# A minibinder at the surface of a PNKP phosphatase domain

The target was an alphaproteobacterial protein containing a polynucleotide kinase (PNKP) phosphatase domain, and the sequence used may represent only one domain of it.

Target sequence: MNEELYSQMRKKMFVVFDLDGTLALTAHRAHFLDRPSKEKDWRGFYAACDKDEPCHPIIRTLLALDATGAEIEIWSGRSDEVKDKTVAWLGEHGLSHITIRTRREGDHRPDTVLKTEWLDEGRKPALVFEDRASVVAMWRARGIVCCQVAPGDF

Starting sequence of the 69-residue minibinder: GPLTEEEIENLLEDLRGEMDDVNVADPAAVQALVDAINKAKADNPDDPKVVETLDAYLEDIAFQIKVAQ

Predicted structure:
């Protein structure tokens, strides 16, 4: 393998994955939020995250990119009030080595605003995987290539 | 009297639920949500957490409308 190919391999593509609805399937806890606005149970929604089924195709995609030397982070609107459960879940599914960013507990701003702030902090991803249409639109409006992994009308 | 921290969290969680449900293609729903947000701001003008969060909601509503066009 020549030096130019090795130099290209060392050029790290920065890739960001969402967690809820992208790497972790959340349908089993949707009922906490399928309620009138003031009856939504955000704490219950977050607290049940340890029971999420993994989205195997997206996890395998992440691990394949990781194996090629991409820099990978998870940027999630999930509250850090369940950080220990989130870390344990990542470990159960082969993702313990992946850096994760989460919402600070008590920060109720939309995912679009949170992720815009994280993007503006200076690390611009080359590629993002997302499920929610509003967040996909945010990335694309900022000129970021974004793969929508599911119909995200939420 | 000023809201307690718990009352602020409940206010913001309630409005977050409405943000989560809003259909931006429905002008009446959008107007009702914007009115609720503006009322909450007017009721809590000196609370920086409330003002910052509710300004972010208004910004996001405007963005979602733009994208839906």

The site comprised the target's loop from Gly106 to Pro110, the helix that follows it, and helical patches around Trp42 and Ala137. The binder faced it with helices 1 and 3. Every structure and binding outcome described here was predicted by computation rather than measured. Each step made one mutation in the best design so far, called the reference.

## Helices 1 and 3 around the target's His108 loop

The first step put isoleucine in place of Ala56, in binder helix 3, and was predicted to boost binding. Both side chains lay against the target's Arg109 and Val113, but the larger, branched isoleucine probably covered the valine and the arginine's hydrocarbon stem more fully. Helix 1 adjusted too: among other changes, binder Glu13 gained a hydrogen bond to target His108, while binder Asp20 lost a salt bridge to target Lys40. Ile56 was carried forward.

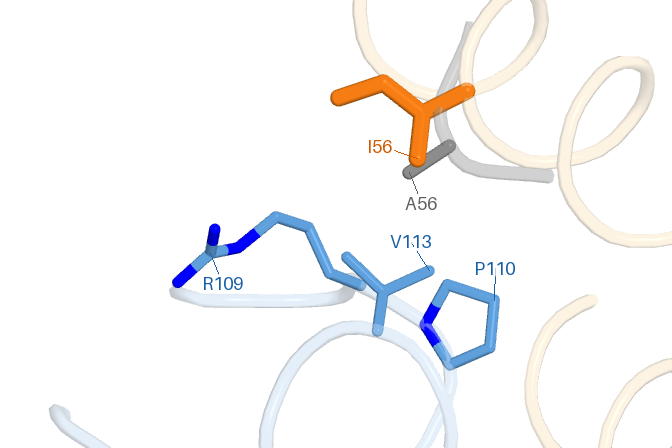
Isoleucine in place of Ala56 beside target Arg109, Pro110 and Val113, with the old side chain gray, the new one orange and target residues blue. Here and below, any dashes link polar atoms that lie close in one sampled model; only those that persist from model to model count as bonds in the text.

Aspartate in place of Arg16, in binder helix 1, was predicted to diminish binding sharply. The arginine had stretched along the target's Arg103, His108, Arg109 and Pro110, hydrogen-bonding to Tyr46 and forming a salt bridge with Asp111. With aspartate, the binder could not be placed reliably. A short acid presumably could not reach those partners and would repel Asp111, outweighing any relief from removing a positive charge near Arg103.

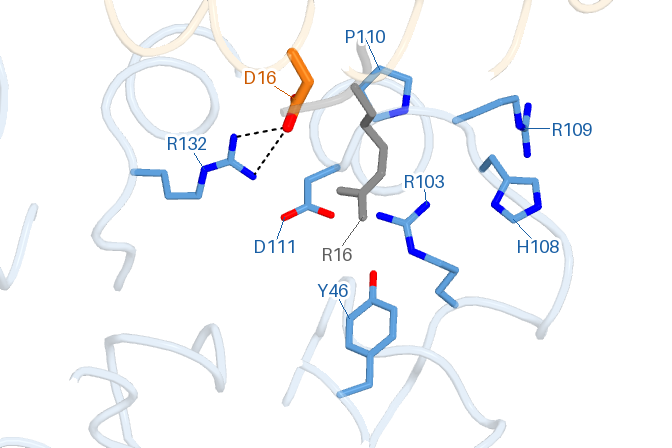
Aspartate in place of Arg16, with target residues including Tyr46, Arg103, His108 and Asp111.

With asparagine in place of Leu12, a turn earlier in the same helix, the prediction was for severely diminished binding. The leucine had rested against target His108, and the variant had no dependable docked position. A smaller, polar amide is probably a poor substitute for a hydrocarbon surface against that ring.

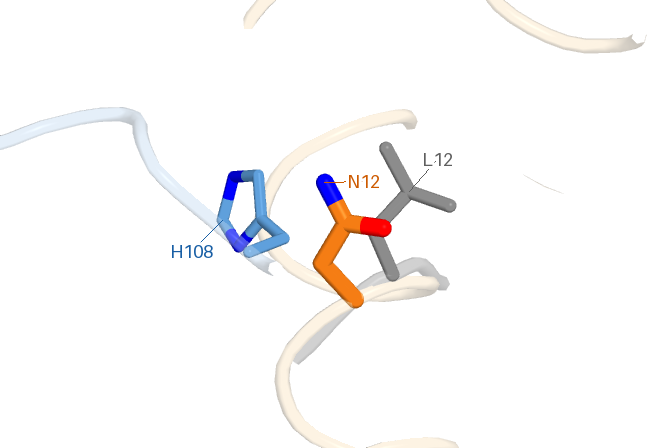
Asparagine in place of Leu12 near target His108, with the variant laid onto the earlier design's pose.

Methionine in place of the binder's Glu13 was predicted to be tolerated, with binding about unchanged. It kept the glutamate's contact with target Trp42 and His108 but gave up hydrogen bonds to Tyr46 and His108. Methionine's fit against aromatic rings may have compensated, as may a new salt bridge between binder Asp20 and target Arg132. The reference kept Glu13.

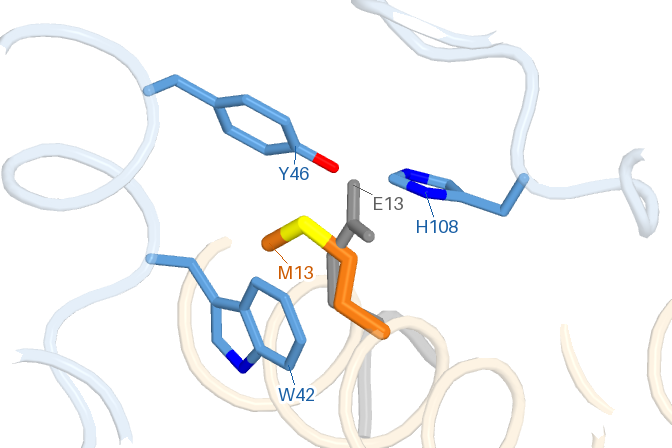
Methionine in place of Glu13 beside target Trp42, Tyr46 and His108.

Next came serine in place of Tyr57, in binder helix 3, which was predicted to be very damaging. The tyrosine had leaned on target His108 and Pro110 and hydrogen-bonded to the His108 backbone, whereas serine only grazed Pro110 and Val113. The binder shifted, and its Glu9, Glu13 and Arg16 each lost an interaction with His108. In this reference, the tyrosine apparently helped hold both helices against the loop.

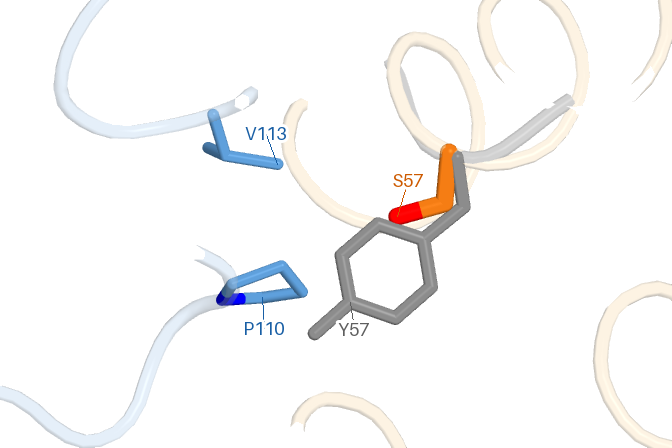
Serine in place of Tyr57 near target Pro110 and Val113, with the old binder laid onto the new pose.

Lysine in place of the binder's Asp60 was predicted to diminish binding greatly. The aspartate had sat against target Pro110 and Val113 and hydrogen-bonded to Thr112, and no trustworthy arrangement emerged with lysine. This spot is the start of a target helix, a setting that generally suits a short, negatively charged acceptor, so lysine probably mismatched in both length and charge.

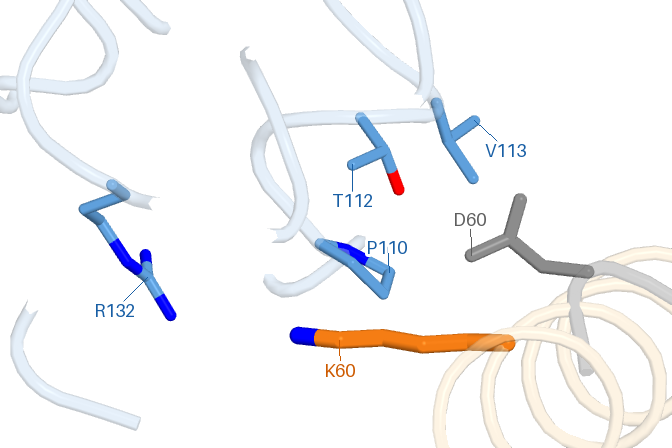
Lysine in place of Asp60, with target Pro110, Thr112, Val113 and Arg132.

Proline in place of the binder's Arg16 was predicted to be highly damaging. The binder's position became uncertain, so no new contacts could be read. Proline can supply neither the hydrogen bond to target Tyr46 nor the salt bridge to Asp111, and it may also have distorted helix 1. Together with the aspartate result, this suggested that arginine's reach and charge mattered.

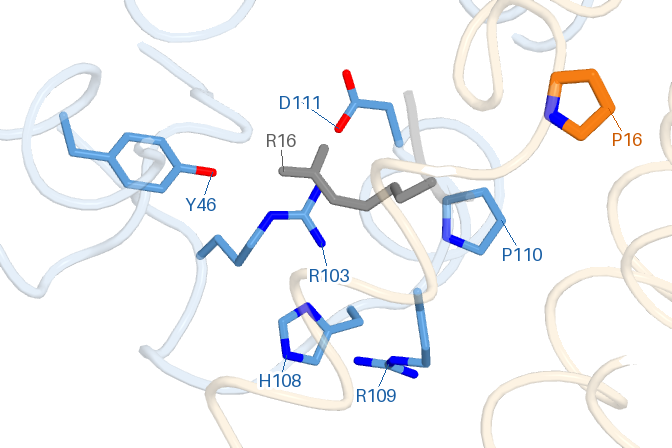
Proline in place of Arg16 near target Tyr46, His108 and Asp111, with the variant laid onto the earlier design's pose.

## The end of helix 3

Asparagine in place of the binder's Gln64 was predicted to diminish binding substantially. The glutamine had only brushed target Thr112 and Ser134, and the shorter amide retained just the faint contact with Ser134. Binder Met19 also lost contact with target Pro110. These small changes did not explain so large an effect, although asparagine's lower preference for helices may have contributed.

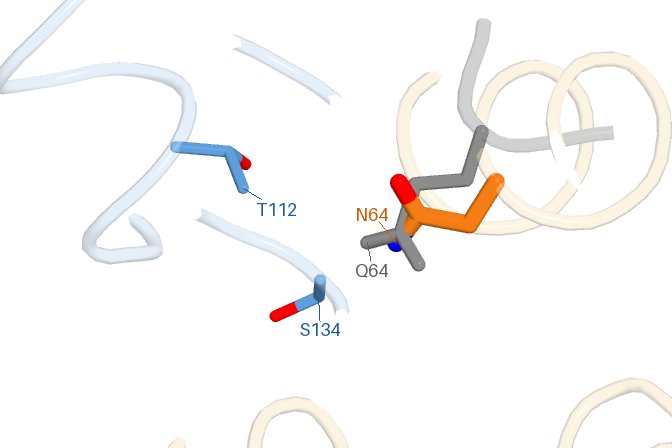
Asparagine in place of Gln64 beside target Thr112 and Ser134.

A turn further along, phenylalanine in place of Val67 was predicted to be damaging. Valine had met both Ala137 and Ala141 of the target, while phenylalanine met only Ala141, and binder Phe63 lost its contact with target Met138. The bulky ring may have kept this end of the binder from settling against the target helix.

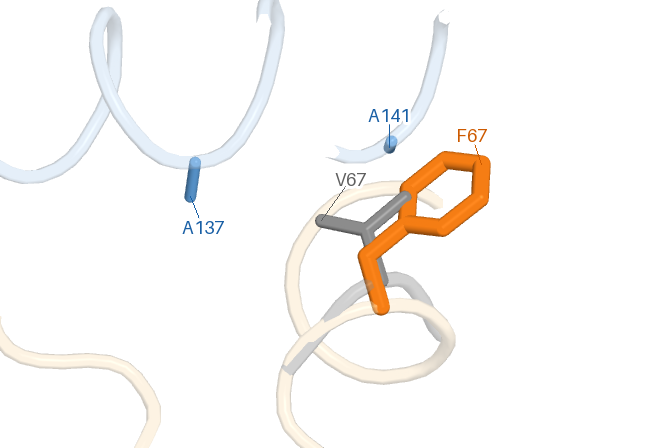
Phenylalanine in place of Val67 beside target Ala137 and Ala141.

## Helix 1 and the loop after it

Asparagine in place of the binder's Glu9 left predicted binding essentially unchanged. Both residues touched target His108 and hydrogen-bonded to it, suggesting that the negative charge was dispensable here. The mutation was not carried forward.

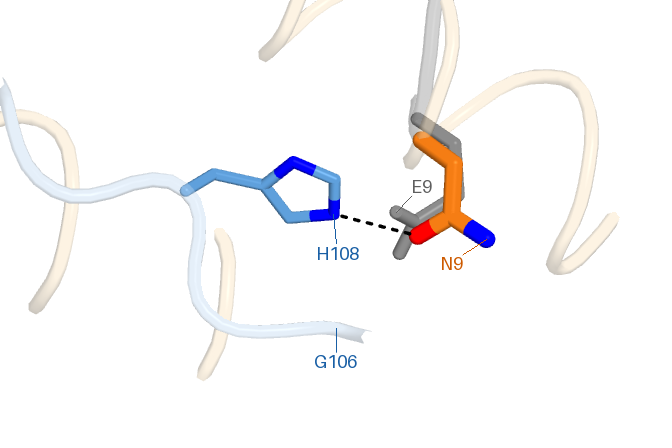
Asparagine in place of Glu9 near target Gly106 and His108.

In the binder loop after helix 1, isoleucine in place of Val22 was predicted to be neutral. Neither residue made a persistent contact with the target, so the extra carbon presumably had nothing to engage. Val22 stayed in the reference.

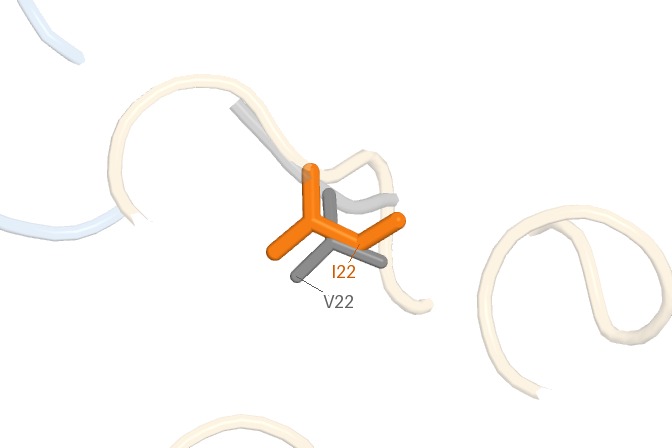
Isoleucine in place of Val22, with no target residue close enough to be drawn.

Glutamate in place of Asp14, in binder helix 1, was predicted to be advantageous. Aspartate had hydrogen-bonded to target Trp42. Glutamate instead lay against target Ser37 and Lys40, making a hydrogen bond to the first and a salt bridge to the second. One extra methylene probably brought the same charge within reach of the lysine. Glu14 joined Ile56 in the reference.

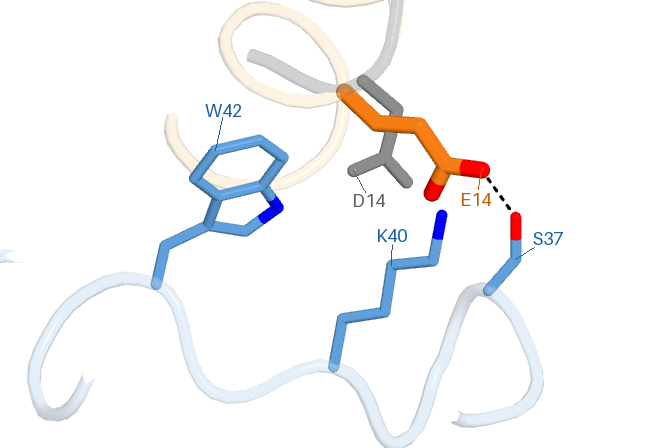
Glutamate in place of Asp14 beside target Ser37, Lys40 and Trp42.

## Across the site from the target's Thr112 to Trp42

Isoleucine in place of the binder's Asp60 was predicted to be severely damaging, and no reliable complex was obtained. Isoleucine could in principle cover target Pro110 and Val113, but its side chain cannot hydrogen-bond to Thr112. Since a hydrophobic residue and a positive one both fared badly, the position seemed to need aspartate's compact, polar fit.

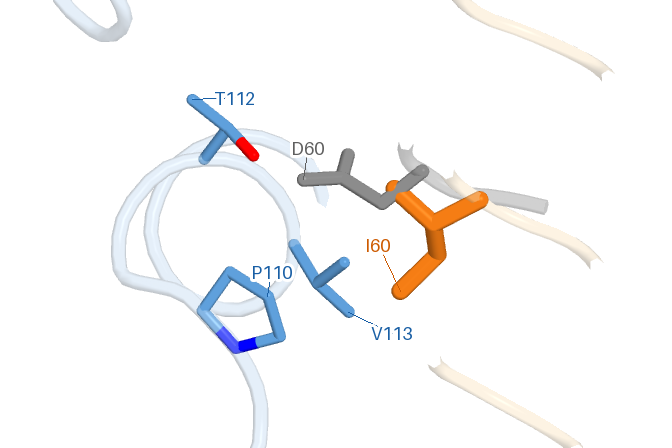
Isoleucine in place of Asp60, with target Pro110, Thr112 and Val113.

The following step, phenylalanine in place of the binder's Glu9, was predicted to boost binding. Glutamate had engaged only target His108. The ring gave up that hydrogen bond but nestled among the target's Trp42, Arg43, Tyr46 and His108. Where swapping one polar residue for another had changed little, filling this largely aromatic niche apparently added useful buried surface. Phe9 entered the reference.

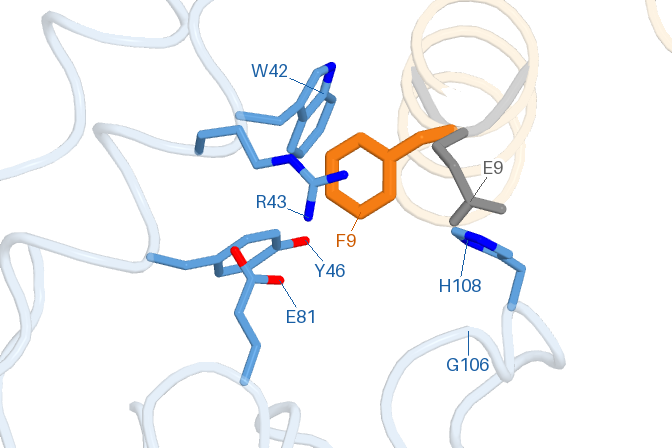
Phenylalanine in place of Glu9, with target residues including Trp42, Arg43, Tyr46 and His108.

Serine in place of the binder's Tyr57 was then tried in this updated reference and was predicted to be tolerated, with little change in binding. The contact and backbone hydrogen bond with target His108 disappeared again, leaving only a glancing touch on Pro110, but the binder held its position and its Thr53 gained contact with target Arg109. Glu14 and Phe9 had both arrived since the earlier attempt and may have anchored helix 1 well enough to spare the tyrosine, though their roles were not separated. The cost of a mutation thus depended on the rest of the interface. Tyr57 was retained.

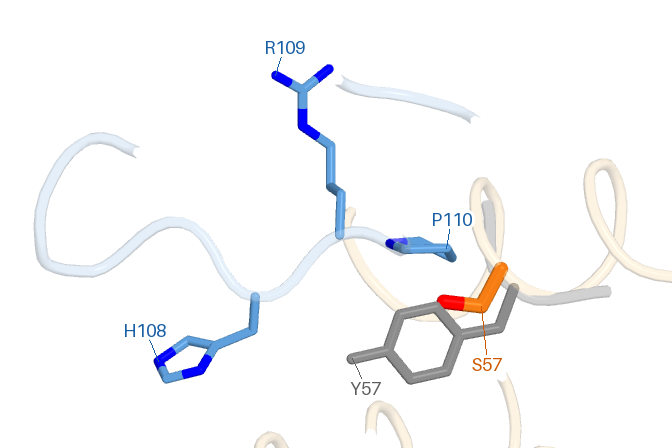
Serine in place of Tyr57 beside target His108, Arg109 and Pro110.

Leucine in place of the binder's Glu14 was predicted to make no appreciable difference. It lost the salt bridge to target Lys40 but lay against Ser37, Lys40 and Trp42. Nonpolar contact could evidently stand in for the charge pair, so reaching this patch may have mattered more than the type of interaction. The reference kept Glu14.

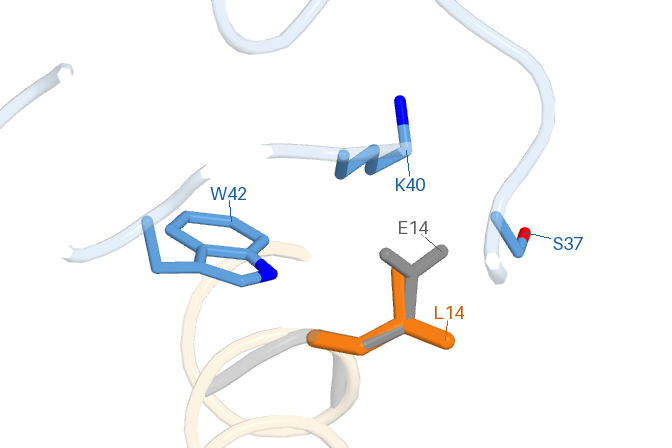
Leucine in place of Glu14 beside target Ser37, Lys40 and Trp42.

Glutamine in place of the binder's Leu12 was predicted to diminish binding. It kept contact with target His108 and even added a hydrogen bond, but that bond probably did not repay the cost of taking an amide out of water. Both polar replacements at this position fell short of leucine, although they were tested in different references.

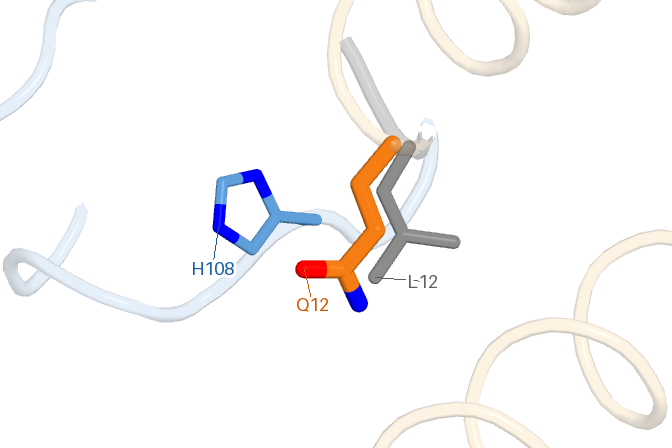
Glutamine in place of Leu12 beside target His108.

## The whole interface

The best design of the series combined phenylalanine in place of Glu9, glutamate in place of Asp14 and isoleucine in place of Ala56. It was predicted to bind far better than the starting design, and its interface was modelled with confidence.

Final sequence: GPLTEEEIFNLLEELRGEMDDVNVADPAAVQALVDAINKAKADNPDDPKVVETLDIYLEDIAFQIKVAQ

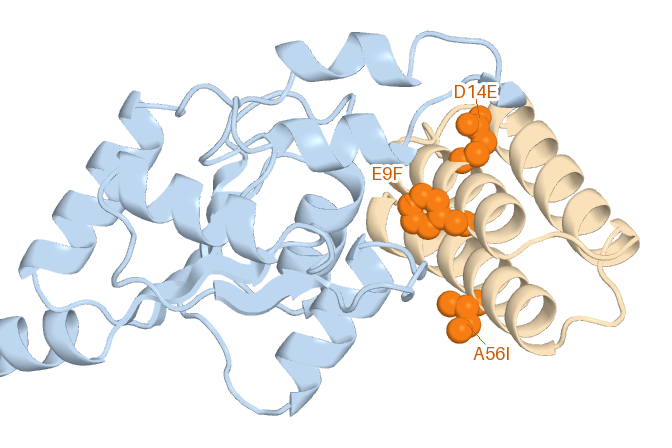
The whole final complex, with the target pale blue, the binder pale orange and the side chains that differ from the start as orange spheres.

The predictions favored a binder that surrounded the target's His108 loop. On binder helix 1, that meant an aromatic ring at position 9, a nonpolar leucine at 12 and an arginine at 16 reaching target Tyr46 and Asp111. Position 14 did best with a side chain that reached target Lys40, whether glutamate or leucine, and position 13 accepted glutamate or methionine.

On binder helix 3, they favored a branched hydrophobic residue at 56, aspartate at 60 facing target Thr112, glutamine at 64 and a compact valine at 67. Tyrosine at 57 was the safer choice, although it mattered less once Phe9 and Glu14 were present. The changes they argued against were amides at 12, aspartate or proline at 16, lysine or isoleucine at 60, asparagine at 64 and a bulky ring at 67.